Engineer: What surface of the target does this minibinder cover?

Analyst: A largely hydrophobic patch of helices, strands and loops, bordered by charged residues, on an arthropod guanylate cyclase. Every structure here is computed, and each change in binding reflects how a structure prediction model rates that variant's interface, with nothing measured.

Engineer: The target sequence is MKDLQHEHMDILENEEIKLDWMFRFSLMHDVVKGMAYLHSSEIRSHGNLKSTNCVVDSRFVLKIADFGLHSIRIYDENDNEDSYAHWRRKLWTAPELLRMHSPPLEGTQKGDVYSFAIIAHEIVVRQGVFYTGNDMSPKEIIENVMYGSKTGFRPLLELANCDEGIMQVVRKCWAEEPTDRPDFQTLNQS

The starting binder is LIEFALDANGRPDRGSAYLAILLQGFSPEAREWIMAAKTPAERRARTEEEAERLEREGLPVPEFRL

This is the structural model for those sequences.
């Protein structure tokens, strides 16, 4: 229950930290750059990309942490099937992976692109992960993502006060069909 | 808040923006020393130097996560 993250500063949830739009775009760009590198590497895909796995160190480098089997094992060992934490962890997970009985341990590259869109939405809106504008539990959100609509149930983006080009990137990255999502190499060019 | 230097395109320097947040994790004495440097590049170098010192001493090194 107790969180041992006292060495980390969680900037998206901290109201006292003001983030201008140039800084927010820099964060998004650095995540794309890190993921493009990771996807071209032997690792191939992360499988658990989320905002709390994106860390900027004192060398001013955004690192993407906690990839591989260890992250998946930790969730399996500590989770109750119907807990708030169990469902909340899934909020970054692509719909097609949520629907699989036995998803790949490393996820998929297009699944990581979906996770990036959720992170980008957190950065843009700063209302917490998967903000819908409604009072929905994580479980209700995931059930709607899995079963809700033909075009997919997604976070509320219309309240964002940001560049329309960025909002279109977010929408493309969380497309229901994985093949409609751009890869990180293409995103890195934009 | 620390005033950000601009790059050649008129955009805030990314390293300076990250530094403004990272400084909150350093001691008051370290923040004063880092900010006494007159250029953004020197401030970043001092930040890296202090981070290396903390690492050598087994002390927490400031980071931030999203």
């Amino acid at each position: 229950m107790k969180d041992l993250q006292h060495e980390h500063m969680d900037i998206l949830e901290n109201e006292e930290i003001k983030l201008d739009w140039m800084f927010r775009f820099s964060l998004m760009h650095d995540v794309v750059k890190g993921m493009a590198y990771l996807h071209s590497s032997e690792i191939r895909s992360h499988g658990n990309l989320k905002s709390t796995n994106c860390v900027v160190d004192s060398r001013f480098v955004l690192k993407i942490a906690d990839f591989g089997l260890h992250s998946i094992r930790i969730y399996d060992e500590n989770d109750n099937e119907d807990s708030y934490a169990h469902w909340r962890r899934k909020l970054w997970t692509a719909p097609e992976l949520l629907r699989m009985h036995s998803p790949p341990l490393e996820g998929t590259q297009k699944g990581d692109v979906y996770s990036f869109a959720i992170i980008a939405h957190e950065i843009v809106v700063r209302q917490g992960v998967f903000y819908t504008g409604n009072d929905m539990s994580p479980k209700e959100i995931i059930e709607n993502v899995m079963y809700g609509s033909k075009t997919g149930f997604r976070p509320l983006l219309e309240l964002a006060n940001c560049d329309e080009g960025i909002m279109q990137v977010v929408r493309k990255c969380w497309a229901e069909e994985p093949t409609d999502r751009p890869d990180f190499q293409t995103l890195n060019q934009s | 808040l620390i005033e950000f230097a601009l790059d050649a395109n008129g955009r805030p320097d990314r390293g300076s923006a990250y530094l403004a947040i990272l400084l909150q994790g350093f001691s008051p004495e370290a923040r004063e020393w880092i900010m006494a440097a007159k250029t953004p590049a020197e401030r970043r170098a001092r930040t890296e130097e202090e981070a290396e010192r903390l690492e050598r001493e087994g002390l927490p090194v400031p980071e931030f996560r999203l």

What does Y18I in the binder's first helix do?

Analyst: It is predicted to be beneficial and becomes the incumbent, the design to beat. Isoleucine gives up tyrosine's contact with target L27 and hydrogen bond to D30, but keeps F23, V56 and F60. Binder R14 gains a hydrogen bond to the target's F60 backbone. A compact hydrophobic side chain may let the helix settle better.

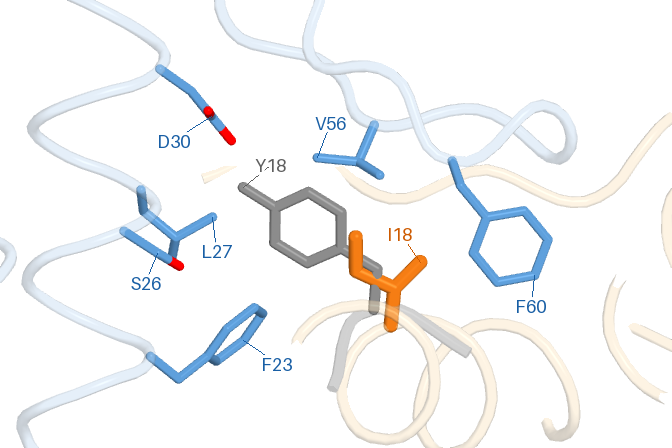
Y18I near target F23, D30, V56 and F60, with the old side chain gray, the new orange and target residues blue. These views use one predicted model apiece and draw its polar contacts as dashes; the text counts only contacts that most of the models share.

Engineer: And L22I with L66H?

Analyst: A large predicted loss, with no reliable placement of the binder. In the incumbent, L22 lies against target D57, S58 and F60, while terminal L66 nestles among I11, L12 and L27 and makes backbone hydrogen bonds to L12 and C54. Polar histidine may suit that site poorly, though the altered branching at 22 could also matter.

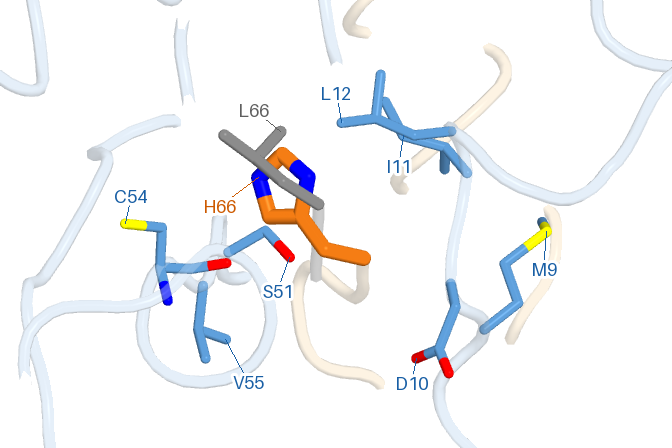
L66H overlaid on the earlier pose, near target I11, L12 and C54.

Engineer: What about R14Y and I21M, both in the first helix?

Analyst: The predicted effect is strongly negative, and the binding pose is uncertain. Tyrosine cannot reproduce R14's salt bridge to target D30, and flexible methionine may fit less snugly than I21 among target M9, I11, I17 and F23. Either could be responsible.

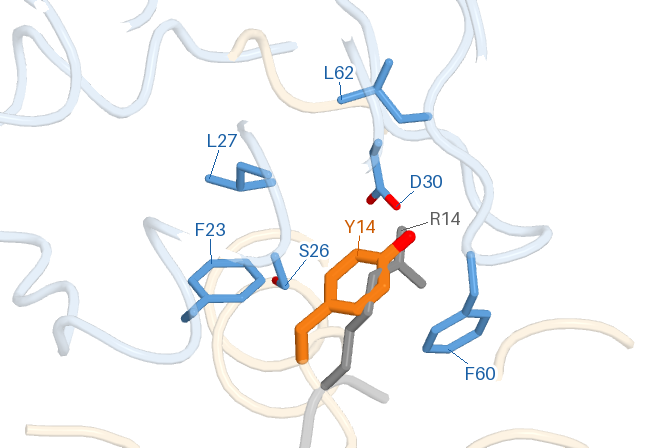
R14Y overlaid on the earlier pose, near target F23, D30 and F60.

Engineer: How do P62F and E63I fare in the binder's tail?

Analyst: They come out far behind in the prediction, without a trustworthy pose. P62's backbone hydrogen bonds to target S58 in the incumbent, and E63 rests against V55 and D57. Removing proline's rigidity might disorganize the tail, but this pair cannot establish that.

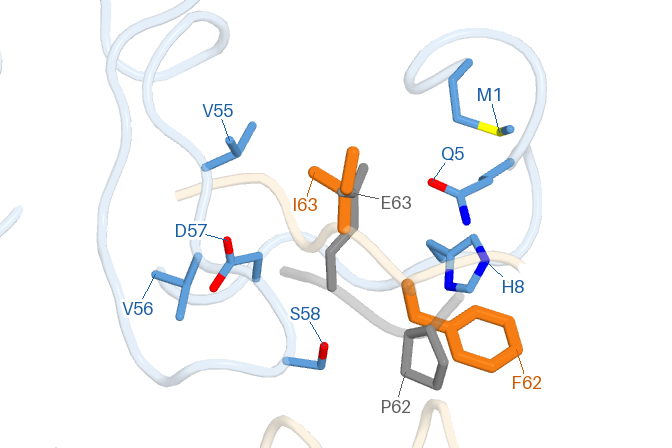
P62F and E63I near target V55, D57 and S58.

Engineer: What happens with G15E and V61P?

Analyst: A predicted gain, making this the incumbent. In the first helix, E15 lies against target F60, which glycine only grazed. Loop residue 61 just brushes target S58 before and after. Glutamate may stabilize the helix and proline may preorganize the tail, but their contributions cannot be separated.

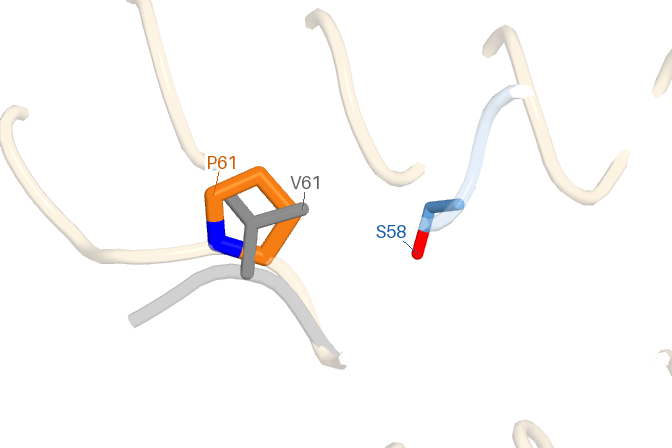
V61P beside target S58.

Engineer: And E55D together with F64H?

Analyst: This design is predicted to be strongly deleterious, and the pose shifts. In the third helix, the shorter D55 loses the salt bridge to target R59. In the tail, H64 keeps target I11 and the backbone bond to V56, but loses phenylalanine's packing against M9 and V56. Both losses plausibly contribute.

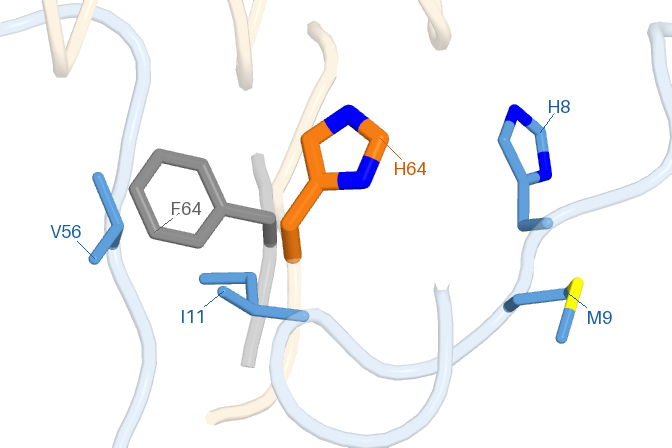
F64H near target M9, I11 and V56.

Engineer: What does A17Q do in the first helix?

Analyst: It is predicted to be neutral, so the incumbent stays. Glutamine keeps alanine's contact with target F23 and adds a hydrogen bond to D20, which may be worth little more than the bonds to water it replaces.

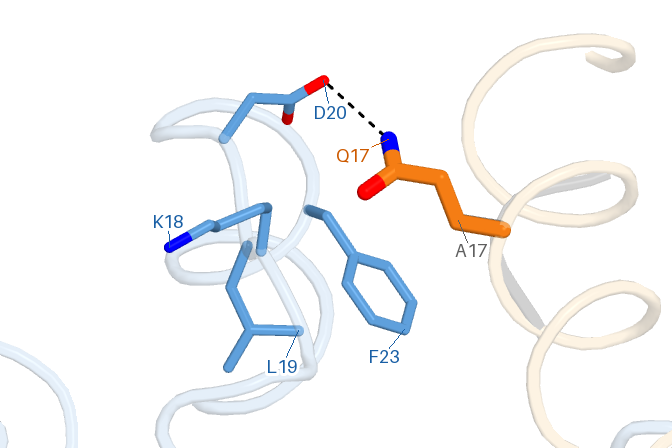
A17Q near target D20 and F23.

Engineer: What about R44K and E52V in the third helix?

Analyst: The prediction is essentially unchanged, and neither is kept. K44 still meets target F60 but drops arginine's hydrogen bond to the R59 backbone, while V52 forfeits a salt bridge to target R59. Those bonds appear dispensable.

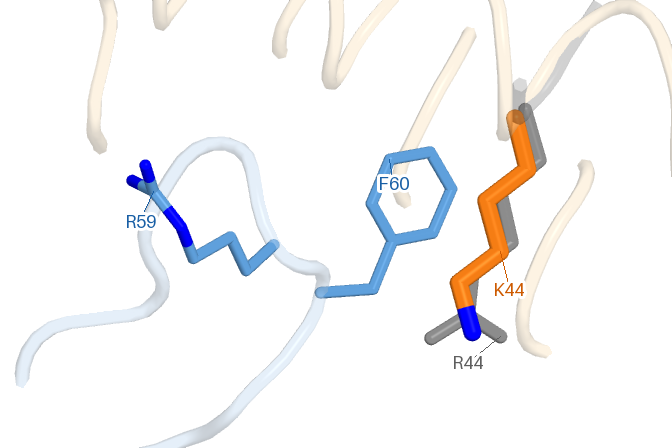
R44K beside target R59 and F60.

Engineer: How about A17W with R65H?

Analyst: The predicted effect is negative. Tryptophan extends from target F23 to K18, L19 and D20. In the tail, H65 retains the backbone bonds to target M9 and I11 but loses the salt bridge to D10. That loss or tryptophan's bulk could outweigh the added contacts.

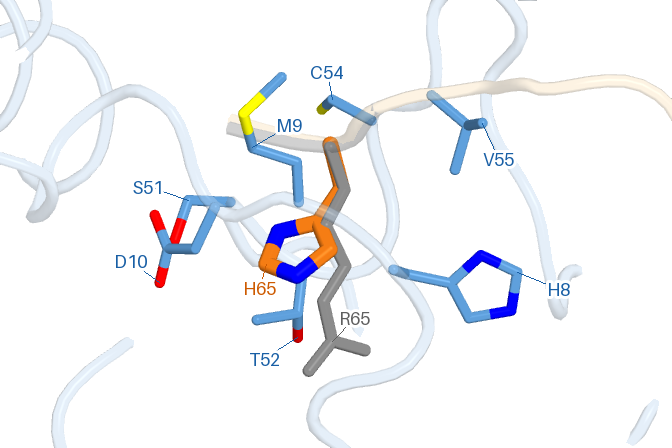
R65H near target H8, M9, D10 and T52.

Engineer: And Q24Y paired with E63I?

Analyst: The pair comes out behind in the prediction. Binder residue 24 still touches target M9, and 63 still touches V55 and D57. Binder L22 loses target S58, but the contacts offer no clear explanation. Since E63I also appears in this milder loss, P62F may have driven the earlier collapse.

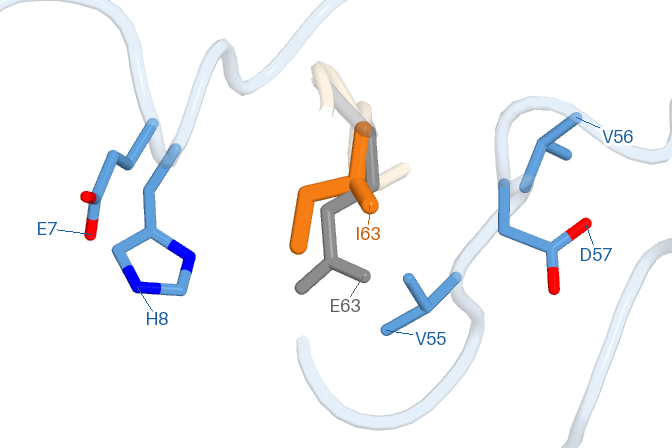
E63I near target H8, V55 and D57.

Engineer: What do R44E and E48D do in the third helix?

Analyst: They are predicted to be deleterious. D48 gains a salt bridge to target R59, while E44 keeps F60 but loses the bond to the R59 backbone. The design with K44 loses that bond without penalty, so the charge reversal or aspartate's poor helix propensity seems a likelier cause.

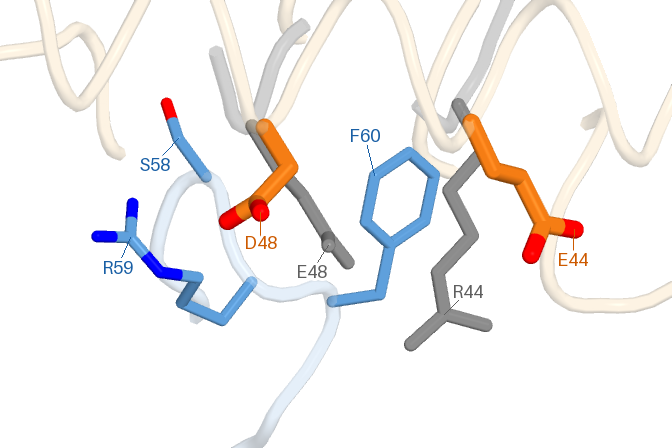
R44E and E48D near target S58, R59 and F60.

Engineer: What about A17G?

Analyst: It comes out level in the prediction and is not adopted. Glycine scarcely reaches target F23, and binder R14 loses that contact too, suggesting that alanine's methyl group contributes little.

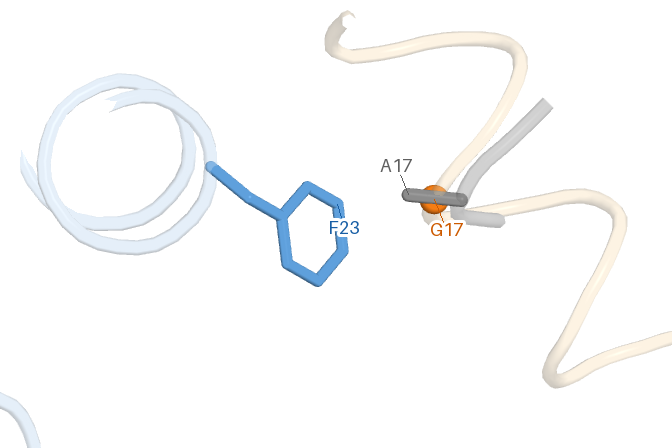
A17G beside target F23.

Engineer: And A17Q combined with E48I?

Analyst: This design comes out ahead in the prediction and becomes the incumbent. Q17 again bonds to target D20, I48 lies against target R59 as glutamate did, and binder P62 gains a backbone-to-backbone bond with target S58. A17Q alone is neutral, which points to E48I or the combination. Isoleucine may suit the aliphatic stem of R59.

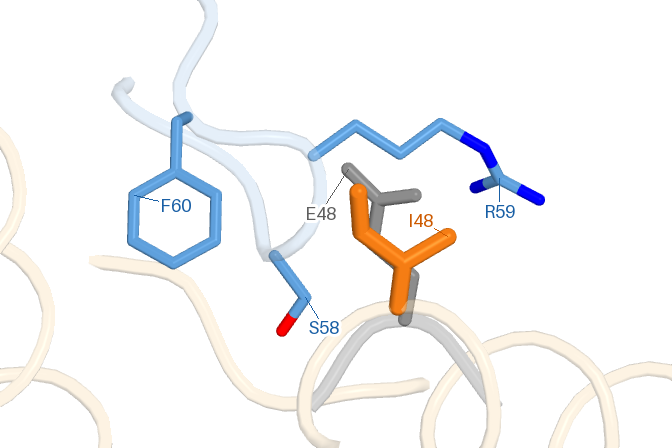
E48I near target S58, R59 and F60.

Engineer: What does the loop substitution K38R do?

Analyst: Its predicted effect is negligible, and the incumbent stands. Neither side chain holds a contact with the target. Binder P62's new backbone bond disappears without evident cost.

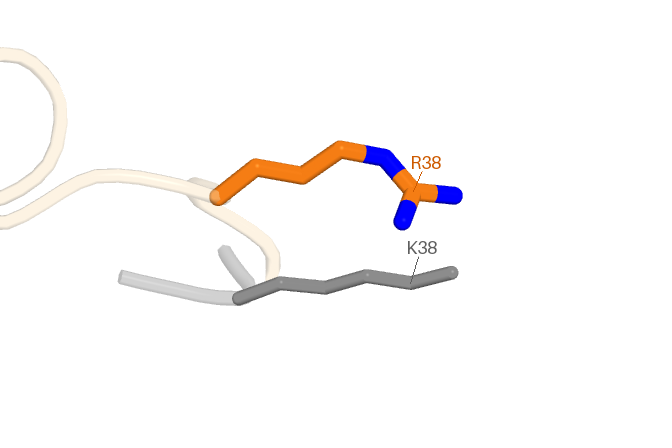
K38R, with no target residue close enough to draw.

Engineer: And R11T, in the loop before the first helix?

Analyst: Predicted to be neutral, and not retained. Arginine only skims target M22, so little appears lost when threonine makes no lasting contact.

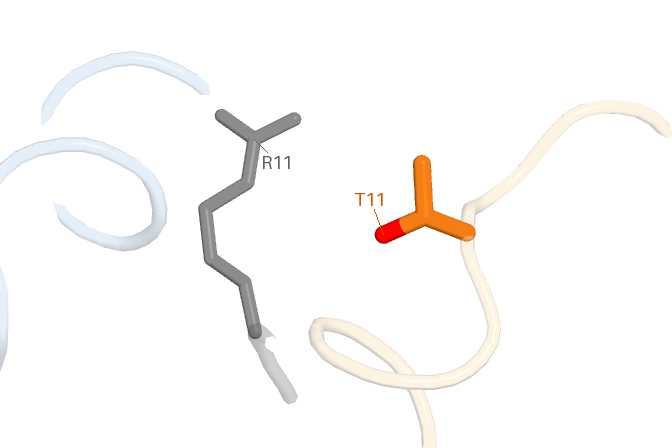
R11T with the old binder overlaid on the new pose and no target residue close enough to draw.

Engineer: How does A5P fare?

Analyst: There is no predicted gain or loss, so alanine stays. This loop position is off the interface either way. Binder I21's contact with target M9 and P62's new bond lapse, apparently harmlessly.

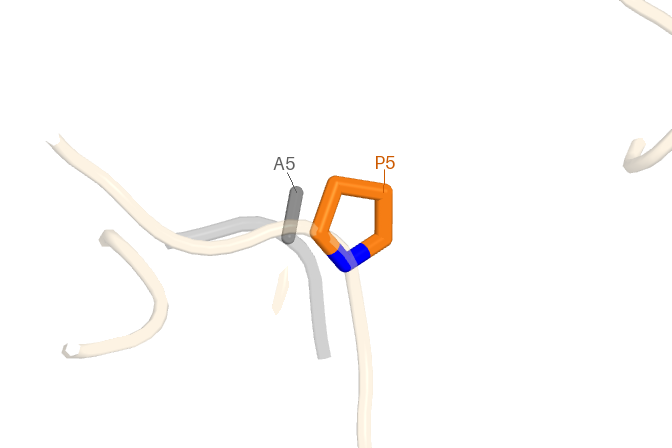
A5P, with no target residue close enough to draw.

Engineer: What about I21A with I48R?

Analyst: A large predicted loss. A21 loses target F23 and only grazes M9, I11 and I17, probably leaving a hydrophobic cavity. R48 puts a positive charge against target R59, and binder E55 loses its salt bridge there. Both substitutions could hurt.

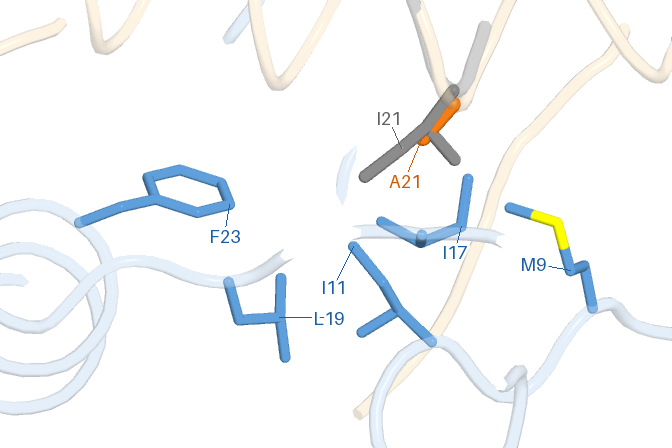
I21A near target M9, I11, I17 and F23.

Engineer: Which design is best overall?

Analyst: The one carrying G15E, A17Q, Y18I, E48I and V61P, with a confidently modelled interface and a large predicted gain over the start.

Its sequence is LIEFALDANGRPDRESQILAILLQGFSPEAREWIMAAKTPAERRARTIEEAERLEREGLPPPEFRL

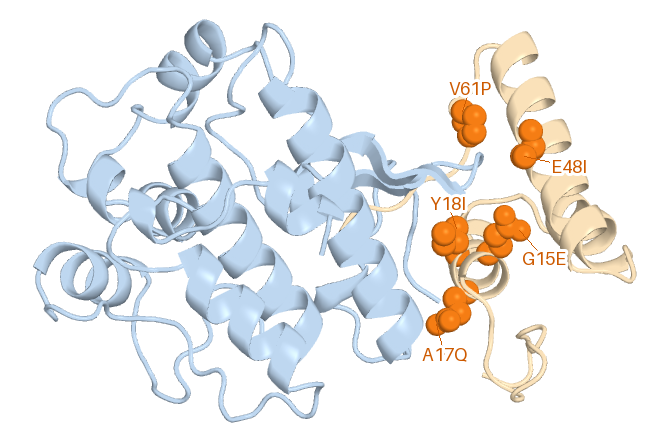
The final complex, with the target pale blue, the binder pale orange and side chains that differ from the start as orange spheres.

Engineer: So what does this target want from a binder?

Analyst: The predictions favor hydrophobic side chains at binder positions 18, 21 and 22, covering the patch around target I11, F23, V56 and F60, with isoleucine preferred to tyrosine at 18. They also favor a tail that pairs with the target's backbone, with prolines at 61 and 62 and hydrophobic F64 and L66. Around this core, the best design has salt bridges from R14 to target D30, R65 to D10 and E55 to R59, plus E15 against target F60 and I48 against R59. Positions 5, 11 and 38 tolerate the substitutions tried, and 17 accepts glycine, alanine or glutamine.

The predictions argue against shrinking I21, putting histidine at 64 or 66, removing those three salt bridges, or placing positive charge beside target R59, although each warning comes from paired substitutions. An extra hydrogen bond or salt bridge does not by itself ensure a predicted gain.